The starting design is a 92-residue minibinder set against a DUF1330 domain-containing protein from Alphaproteobacteria.

Target sequence: MAKGYMVVHLNVTDPEQFERYREKVPATIAKYGGRYLVRGGAMETMEGDELPPRTVMLEFDSVEQAKAWYTSPEYQEIIGLRLGASTGQAQIVEGID

Starting design: MSLKEEVLEIGEEIIALIKEILENYPDMSKTDRQQLKQMLRYVKFLYNLVKEGIPIHAPLSILLKDFKFIKNTVKKILKRAKKAKKKKKKKQ

Predicted starting complex, target first:
């Protein structure tokens, strides 16, 4: 079964509120079997327009598990902190394996 | 009114309000415009799952609380957008 990936590019607009989100979100990811591949690491733009500067990449056992996390009670309780403290984009992407 | 009906009603209100702001307030800040677009896609996604009866793991009471928070955020953005429109109109 192919892995599921959550790929996020964010511009943090309220750092204090975003930090409250950042403290809570790892436990929700772990509960659903996810792991961080990238968590705000340094980014260099190689081509095209710059993306929002904070990149997060999560790996789950499947797209279905990534969606289960995203719609979970645990994550839904805190997603408002992120949505109110940042702008950006997030996609769930099917892997090759 | 059931929780499902409440979630769907407030979801429809949020979607309509965001679309109205995006259409009628082009002078809003880039940050506010991006935040509205992000919230629009998010609310549409959850609204469609609830409307179609597709099971989600979060109880509807959590979704309702989430949508109320988002509606309040959208209202704050509208207030800023109205001020921006007034300032541009007076400048002319």
């Amino acid at each position: 079964m192919a892995k599921g990936y959550m790929v996020v590019h964010l511009n943090v607009t309220d750092p204090e509120q975003f930090e409250r989100y950042r403290e809570k979100v790892p436990a929700t990811i772990a509960k659903y079997g996810g792991r961080y591949l990238v968590r705000g690491g340094a980014m260099e733009t190689m081509e095209g327009d710059e993306l929002p500067p904070r990149t997060v990449m999560l790996e789950f056992d499947s797209v279905e598990q990534a969606k289960a996390w995203y719609t979970s009670p645990e994550y839904q309780e805190i997603i408002g902190l992120r949505l109110g403290a940042s702008t950006g984009q997030a996609q769930i992407v099917e892997g090759i394996d | 009114m059931s929780l499902k009906e409440e979630v769907l009603e407030i979801g429809e209100e949020i979607i309509a309000l965001i679309k109205e702001i995006l259409e009628n307030y082009p002078d809003m800040s880039k940050t506010d415009r991006q935040q509205l677009k992000q919230m629009l896609r998010y609310v549409k996604f959850l609204y469609n799952l609830v409307k179609e009866g597709i099971p989600i793991h979060a109880p509807l009471s959590i979704l309702l609380k989430d949508f109320k928070f988002i509606k309040n955020t959208v209202k704050k953005i509208l207030k800023r957008a109205k001020k921006a429109k007034k300032k541009k109109k007076k400048k002319q």

The binder's second and third helices, and the loop between them, lie against a mostly helical stretch of the target running from Ala68 to Thr87. Hydrogen bonds tie binder Gln35 to the backbone of target Leu83, binder Tyr42 to target Gln76, and the backbone of binder Ala58 to that of target Thr71. All structures and binding outcomes here come from computation, and none has been measured. Each mutant is compared with the parent sequence, meaning the best design up to that point, and every substitution is in the binder.

What happens when Gln35 goes to Phe and Ala58 to Glu? Gln35 hydrogen-bonds to the target's Leu83 backbone, while Ala58 bonds to Thr71 and rests against Pro73 and Gln76.

Prediction: a loss, with no reliable placement on the target. Phe cannot make a side-chain hydrogen bond, and Glu may crowd a close approach between backbones. Either could be responsible.

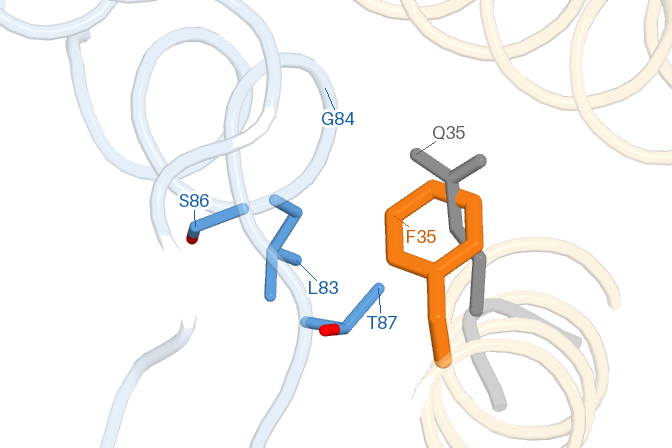
Gln35 to Phe near target Leu83, Gly84, Ser86 and Thr87, with the old side chain gray, the new one orange and target residues blue. Dashes in these pictures mark polar contacts in a single prediction; a bond that most other predictions lack is treated as absent in the text.

How does the binder respond to Gln38 to Phe with Leu63 to Tyr? Gln38 lies against target Leu83 and Thr87, and Leu63 against Gln76.

Prediction: the effect is negative, and the binding arrangement becomes uncertain. Both aromatic rings may be too bulky for their sites, though their effects cannot be separated.

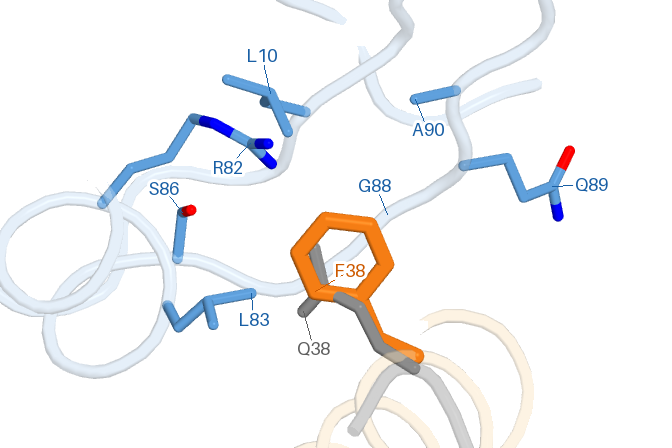
Gln38 to Phe, with target residues including Arg82, Leu83, Ser86 and Gly88.

What does Phe45 to Asp do? This ring, on the second helix, contacts target Tyr70 and Thr71.

Prediction: this substitution alone brings a loss and leaves no dependable model of the complex. A short, charged side chain probably gives up the ring's nonpolar contact and is costly to shield from water.

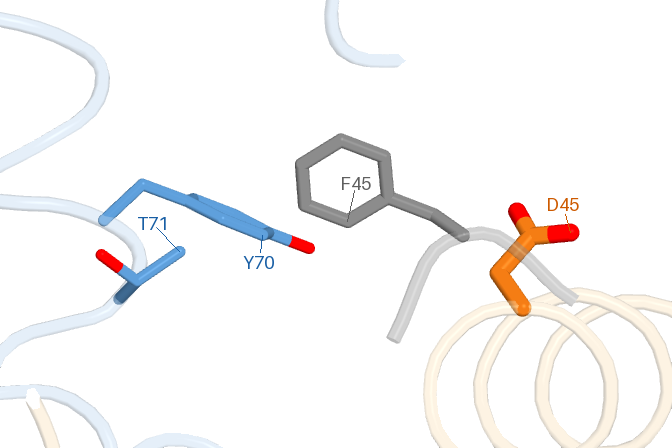
Phe45 to Asp beside target Tyr70 and Thr71.

Suppose the third helix takes Ile62 to Phe and Leu63 to Met. What follows? Both original residues touch target Gln76, and Ile62 also meets Pro73.

Prediction: a loss, without a clear docking position. Both sites remain hydrophobic, so shape may matter here, with the larger Phe a possible source of crowding.

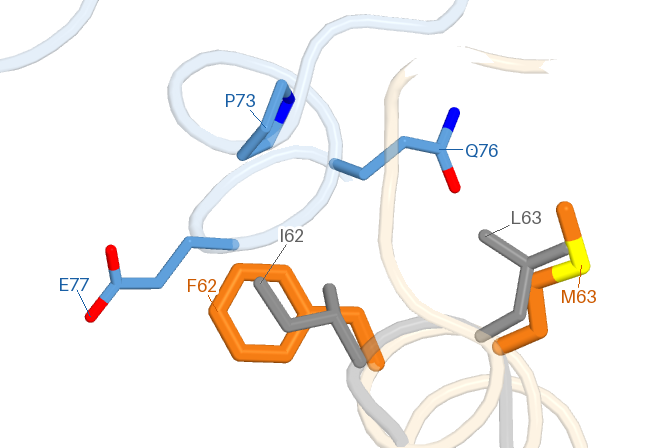
Ile62 to Phe and Leu63 to Met near target Pro73, Gln76 and Glu77.

What about Ile56 to Trp together with Ile62 to Glu? Ile56 reaches from the loop to target Thr71, and Ile62 sits against Pro73 and Gln76.

Prediction: the effect is negative, and no trustworthy complex emerges. Trp adds considerable bulk, while Glu would bring negative charge close to the target's Glu77. Either might disturb the fit.

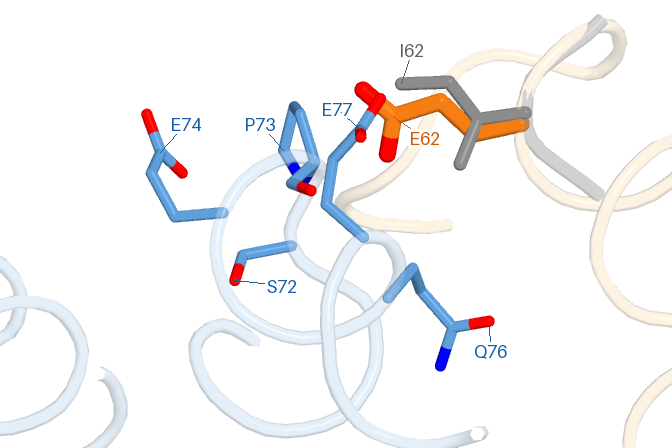
Ile62 to Glu, laid onto the earlier design's pose, near target Ser72, Pro73, Glu74, Gln76 and Glu77.

How does His57 to Glu fare? The histidine sits in the loop and touches target Ala68.

Prediction: a gain, and this mutant becomes the parent sequence. Glu57 hydrogen-bonds to target Tyr32 and lies against both that residue and Pro73. A carboxylate is a good acceptor for a tyrosine hydroxyl, which may explain the benefit.

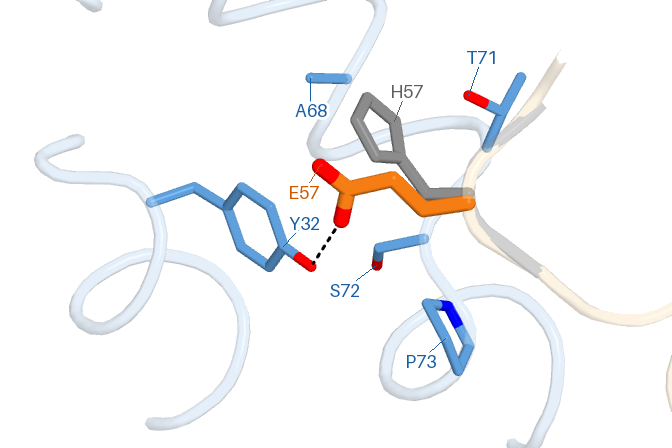
His57 to Glu among target Tyr32, Ala68, Thr71, Ser72 and Pro73.

What comes of Gln38 to Glu? The glutamine contacts target Leu83 and Thr87.

Prediction: the outcome is a loss. Glu38 keeps Thr87 and gains contact with Gly88, including a hydrogen bond to its backbone, but leaves Leu83. Glu resembles Gln in shape yet cannot donate hydrogen bonds to backbone carbonyls, so the neutral amide probably suits this site better.

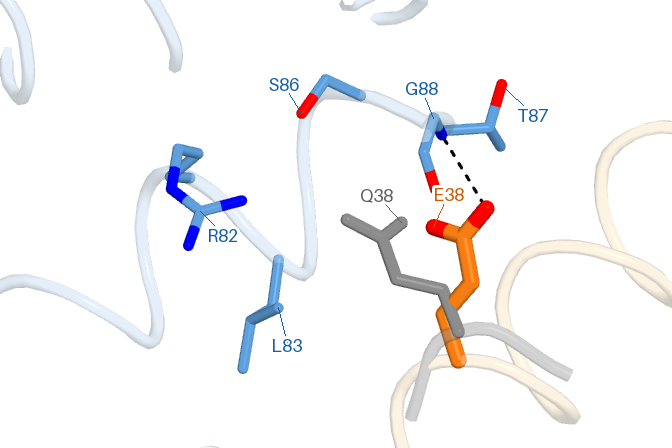
Gln38 to Glu near target Arg82, Leu83, Ser86, Thr87 and Gly88.

What is the effect of Leu63 to Lys? In the parent sequence, this leucine only grazes target Gln76.

Prediction: negative, with the binder's placement now in doubt. So light a contact does not explain the result. Leucine may help support the binder's own fold, a role that could also have suffered in the mutants carrying Tyr or Met.

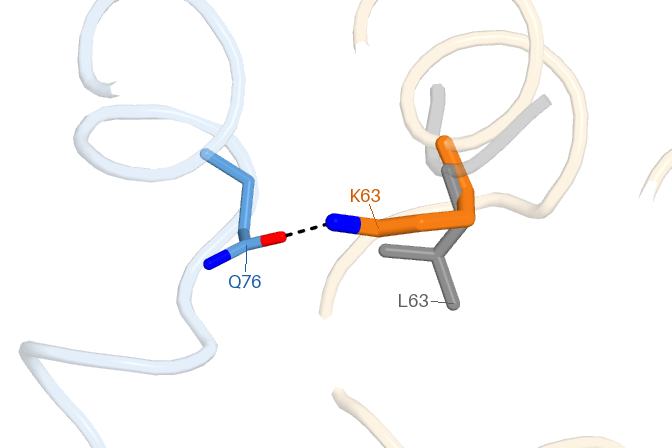
Leu63 to Lys beside target Gln76.

How does the loop take Glu57 to Phe? The glutamate hydrogen-bonds to target Tyr32 and touches Pro73.

Prediction: a loss, and no convincing bound structure. Phe cannot keep the hydrogen bond, and its rigid ring may fit this spot less well than a flexible polar side chain.

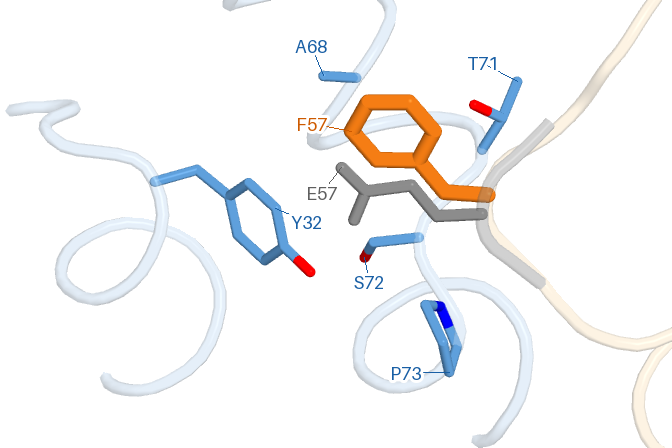
Glu57 to Phe among target Tyr32, Ala68, Thr71, Ser72 and Pro73.

What happens with Ile62 to Thr and Asp66 to Ala? Ile62 contacts target Pro73 and Gln76, while Asp66 brushes Gln76, Ile79 and Gly80.

Prediction: a large gain, and both substitutions pass into the parent sequence. Thr62 keeps the old contacts and adds Glu77, and Ala66 just skims Gln76. On the second helix, Gln35 gains a hydrogen bond to the target backbone at Ser86, and Gln38 at Leu83 and Ser86. Binder Tyr42 leaves target Tyr70, and binder Lys65 loses its salt bridge with Glu77. Smaller side chains and one less negative charge may let the binder seat better, but neither substitution can be credited alone.

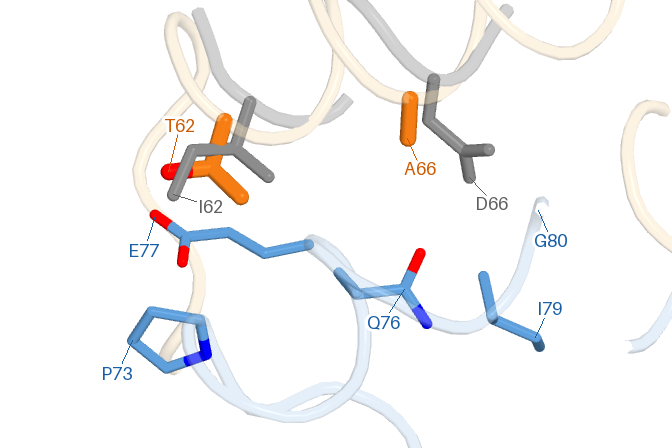
Ile62 to Thr and Asp66 to Ala facing target Pro73, Gln76, Glu77, Ile79 and Gly80.

Where do Gln35 to Asn and Phe69 to Arg lead? Gln35 now hydrogen-bonds to the target backbone at Leu83, Gly84 and Ser86, and Phe69 covers Gly80 and Leu81.

Prediction: the effect is strongly negative. Asn35 merely touches Thr87, Arg69 bonds to the Glu77 backbone, and binder Thr62 comes away from Pro73. The shorter amide may lack reach, and Arg is probably a poor replacement for a ring lying over glycine and leucine.

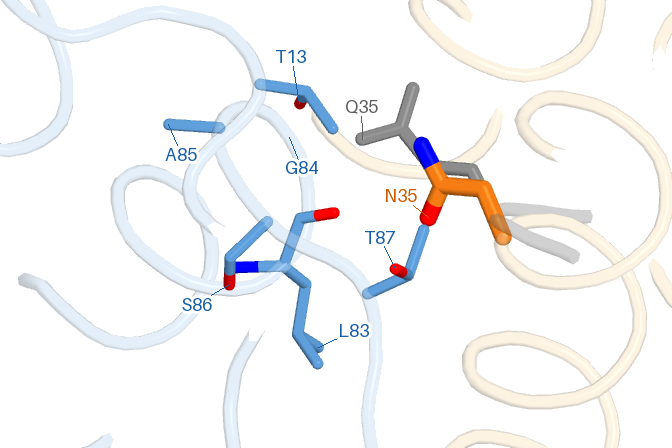
Gln35 to Asn near target Thr13 and the stretch from Leu83 to Thr87.

What does Ala58 to Pro do to the loop? The alanine makes a backbone-to-backbone hydrogen bond with target Thr71 and nestles against Pro73 and Gln76.

Prediction: a large loss, with no reliable bound position. Proline has no backbone NH to donate and restricts the loop's shape, so it probably disrupts the pairing with Thr71.

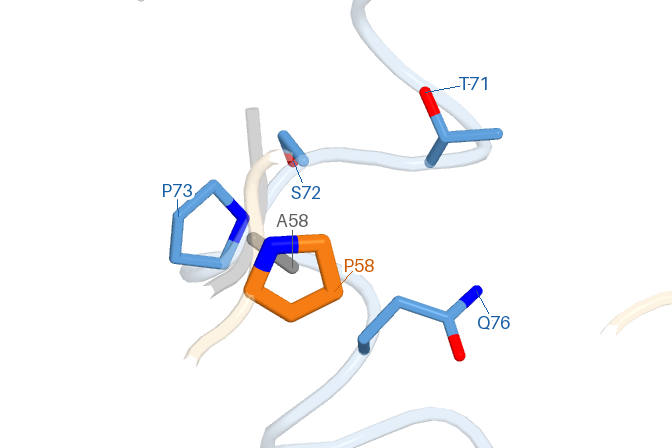
Ala58 to Pro beside target Thr71, Ser72, Pro73 and Gln76.

How do Tyr42 to Arg and Glu57 to Asn fare together? Tyr42 hydrogen-bonds to target Gln76 and lies against Ile79 and Leu83, while Glu57 bonds to Tyr32.

Prediction: the loss is large, and the complex is no longer modelled with confidence. Arg would put charge against hydrophobic residues, and Asn has less reach than Glu. Both may contribute.

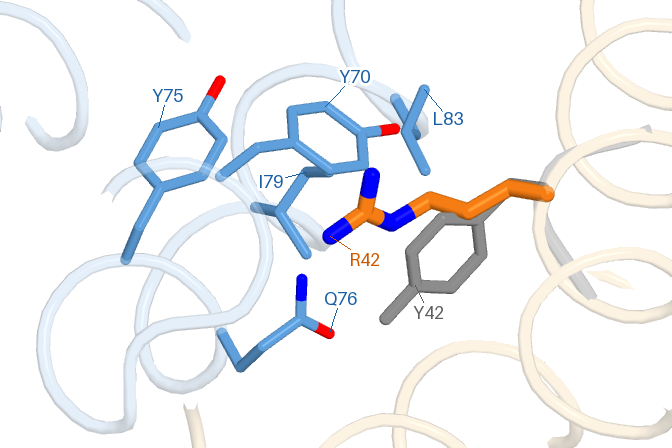
Tyr42 to Arg, laid onto the earlier design's pose, near target Tyr70, Tyr75, Gln76, Ile79 and Leu83.

What follows from Gln34 to Asp with Thr73 to Ile? Gln34 touches target Thr87, and the binder's Thr73, on the third helix, only skims target Gly84.

Prediction: the effect is positive, making this the new parent sequence. Asp34 stays against Thr87, and Ile73 makes firmer contact with Gly84. Binder Gln35 trades its Ser86 hydrogen bond for contact with Thr87, and Thr62 leaves Glu77. Glu57 shifts to target Ala68 and Ser72, so its Tyr32 bond appears dispensable. Better nonpolar cover over Gly84 is a plausible cause, though Asp34 may share the credit.

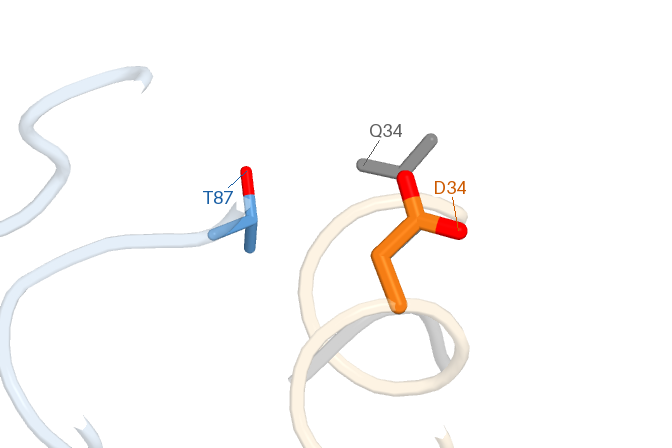
Gln34 to Asp beside target Thr87.

What happens when Gln35 to Asn is paired with Glu57 to Ile? Gln35 bonds to the target backbone at Leu83 and Gly84 and touches Thr87, while Glu57 meets Ala68 and Ser72.

Prediction: a large loss. Asn35 bonds to the Leu83 and Ser86 backbone, and Ile57 keeps the old contacts and adds Pro73. Binder Gln38, however, loses its hydrogen bonds to Leu83 and Ser86. Shortening residue 35 may unsettle its neighbor, as both Asn35 mutants fare badly, but each carries a second substitution.

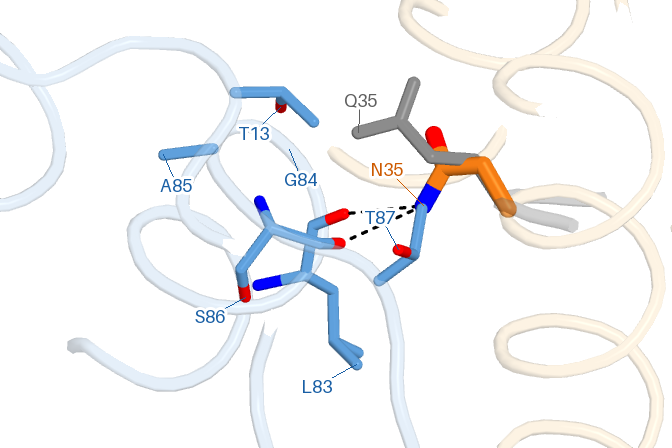
Gln35 to Asn with target Thr13, Leu83, Gly84, Ala85, Ser86 and Thr87.

What is the result of Gly53 to Asp? This loop glycine makes no lasting contact with the target.

Prediction: essentially no change, so the parent sequence stays. Asp53 also remains clear of the target, and the loop seems to tolerate it.

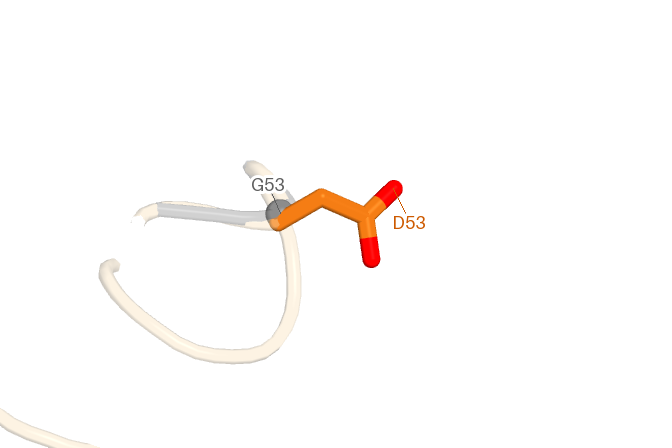
Gly53 to Asp, with no target residue close enough to be drawn.

How about Ile56 to Val? The isoleucine rests against target Thr71.

Prediction: the effect is about neutral, and Ile is retained. Val56 keeps the same contact, suggesting that the extra carbon of Ile adds little.

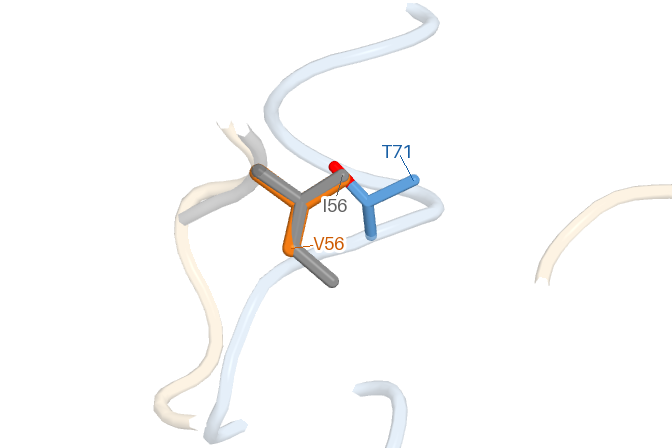
Ile56 to Val beside target Thr71.

What does Leu78 to Lys do? This third-helix leucine has no consistent contact with the target.

Prediction: little difference, and the substitution is not carried forward. Lys78 is likewise out of contact, which probably explains the tolerance.

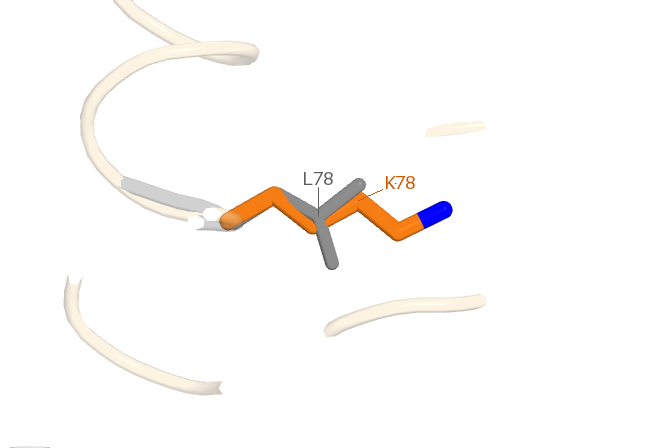
Leu78 to Lys, with no target residue near enough to be shown.

The best design overall carries Gln34 to Asp, His57 to Glu, Ile62 to Thr, Asp66 to Ala and Thr73 to Ile. It shows a large predicted gain over the start, and its interface is modelled with confidence.

Final design: MSLKEEVLEIGEEIIALIKEILENYPDMSKTDRDQLKQMLRYVKFLYNLVKEGIPIEAPLSTLLKAFKFIKNIVKKILKRAKKAKKKKKKKQ

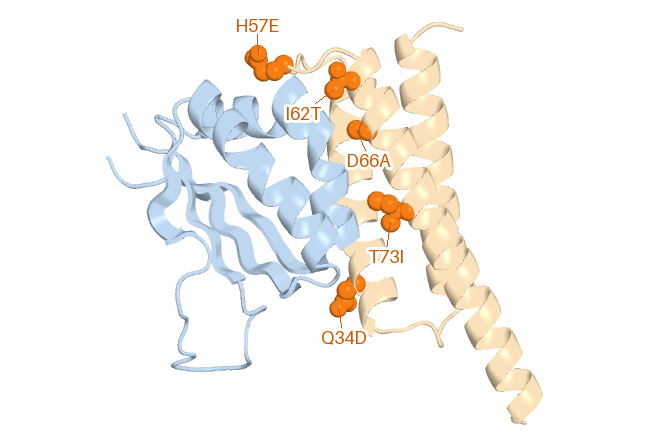
The whole final complex, with the target pale blue, the binder pale orange and side chains that differ from the start as orange spheres.

For this target, the predictions favor glutamines at binder positions 35 and 38, where long, neutral amides reach the exposed target backbone from Leu83 to Gly88. They favor keeping aromatic rings along the target's helical surface: Phe45 against Tyr70, Tyr42 against Gln76, Ile79 and Leu83, and Phe69 over Gly80 and Leu81. Of these, only Phe45 is tested alone.

In the binder's loop, the preference is for Ile or Val at 56, Glu at 57, and Ala at 58 with its backbone free to pair with target Thr71. The third helix does best with small Thr62 and Ala66 together, Leu retained at 63, and Ile73 over target Gly84, this last alongside Asp34 on the second helix.

The predictions argue against proline at 58, charge at 38, 45 or 63, and Phe at 57. With less certainty, because the substitutions come in pairs, they also disfavor shortening Gln35, replacing the rings at 42 or 69 with Arg, and adding bulky aromatics at 35, 38, 56, 62 or 63.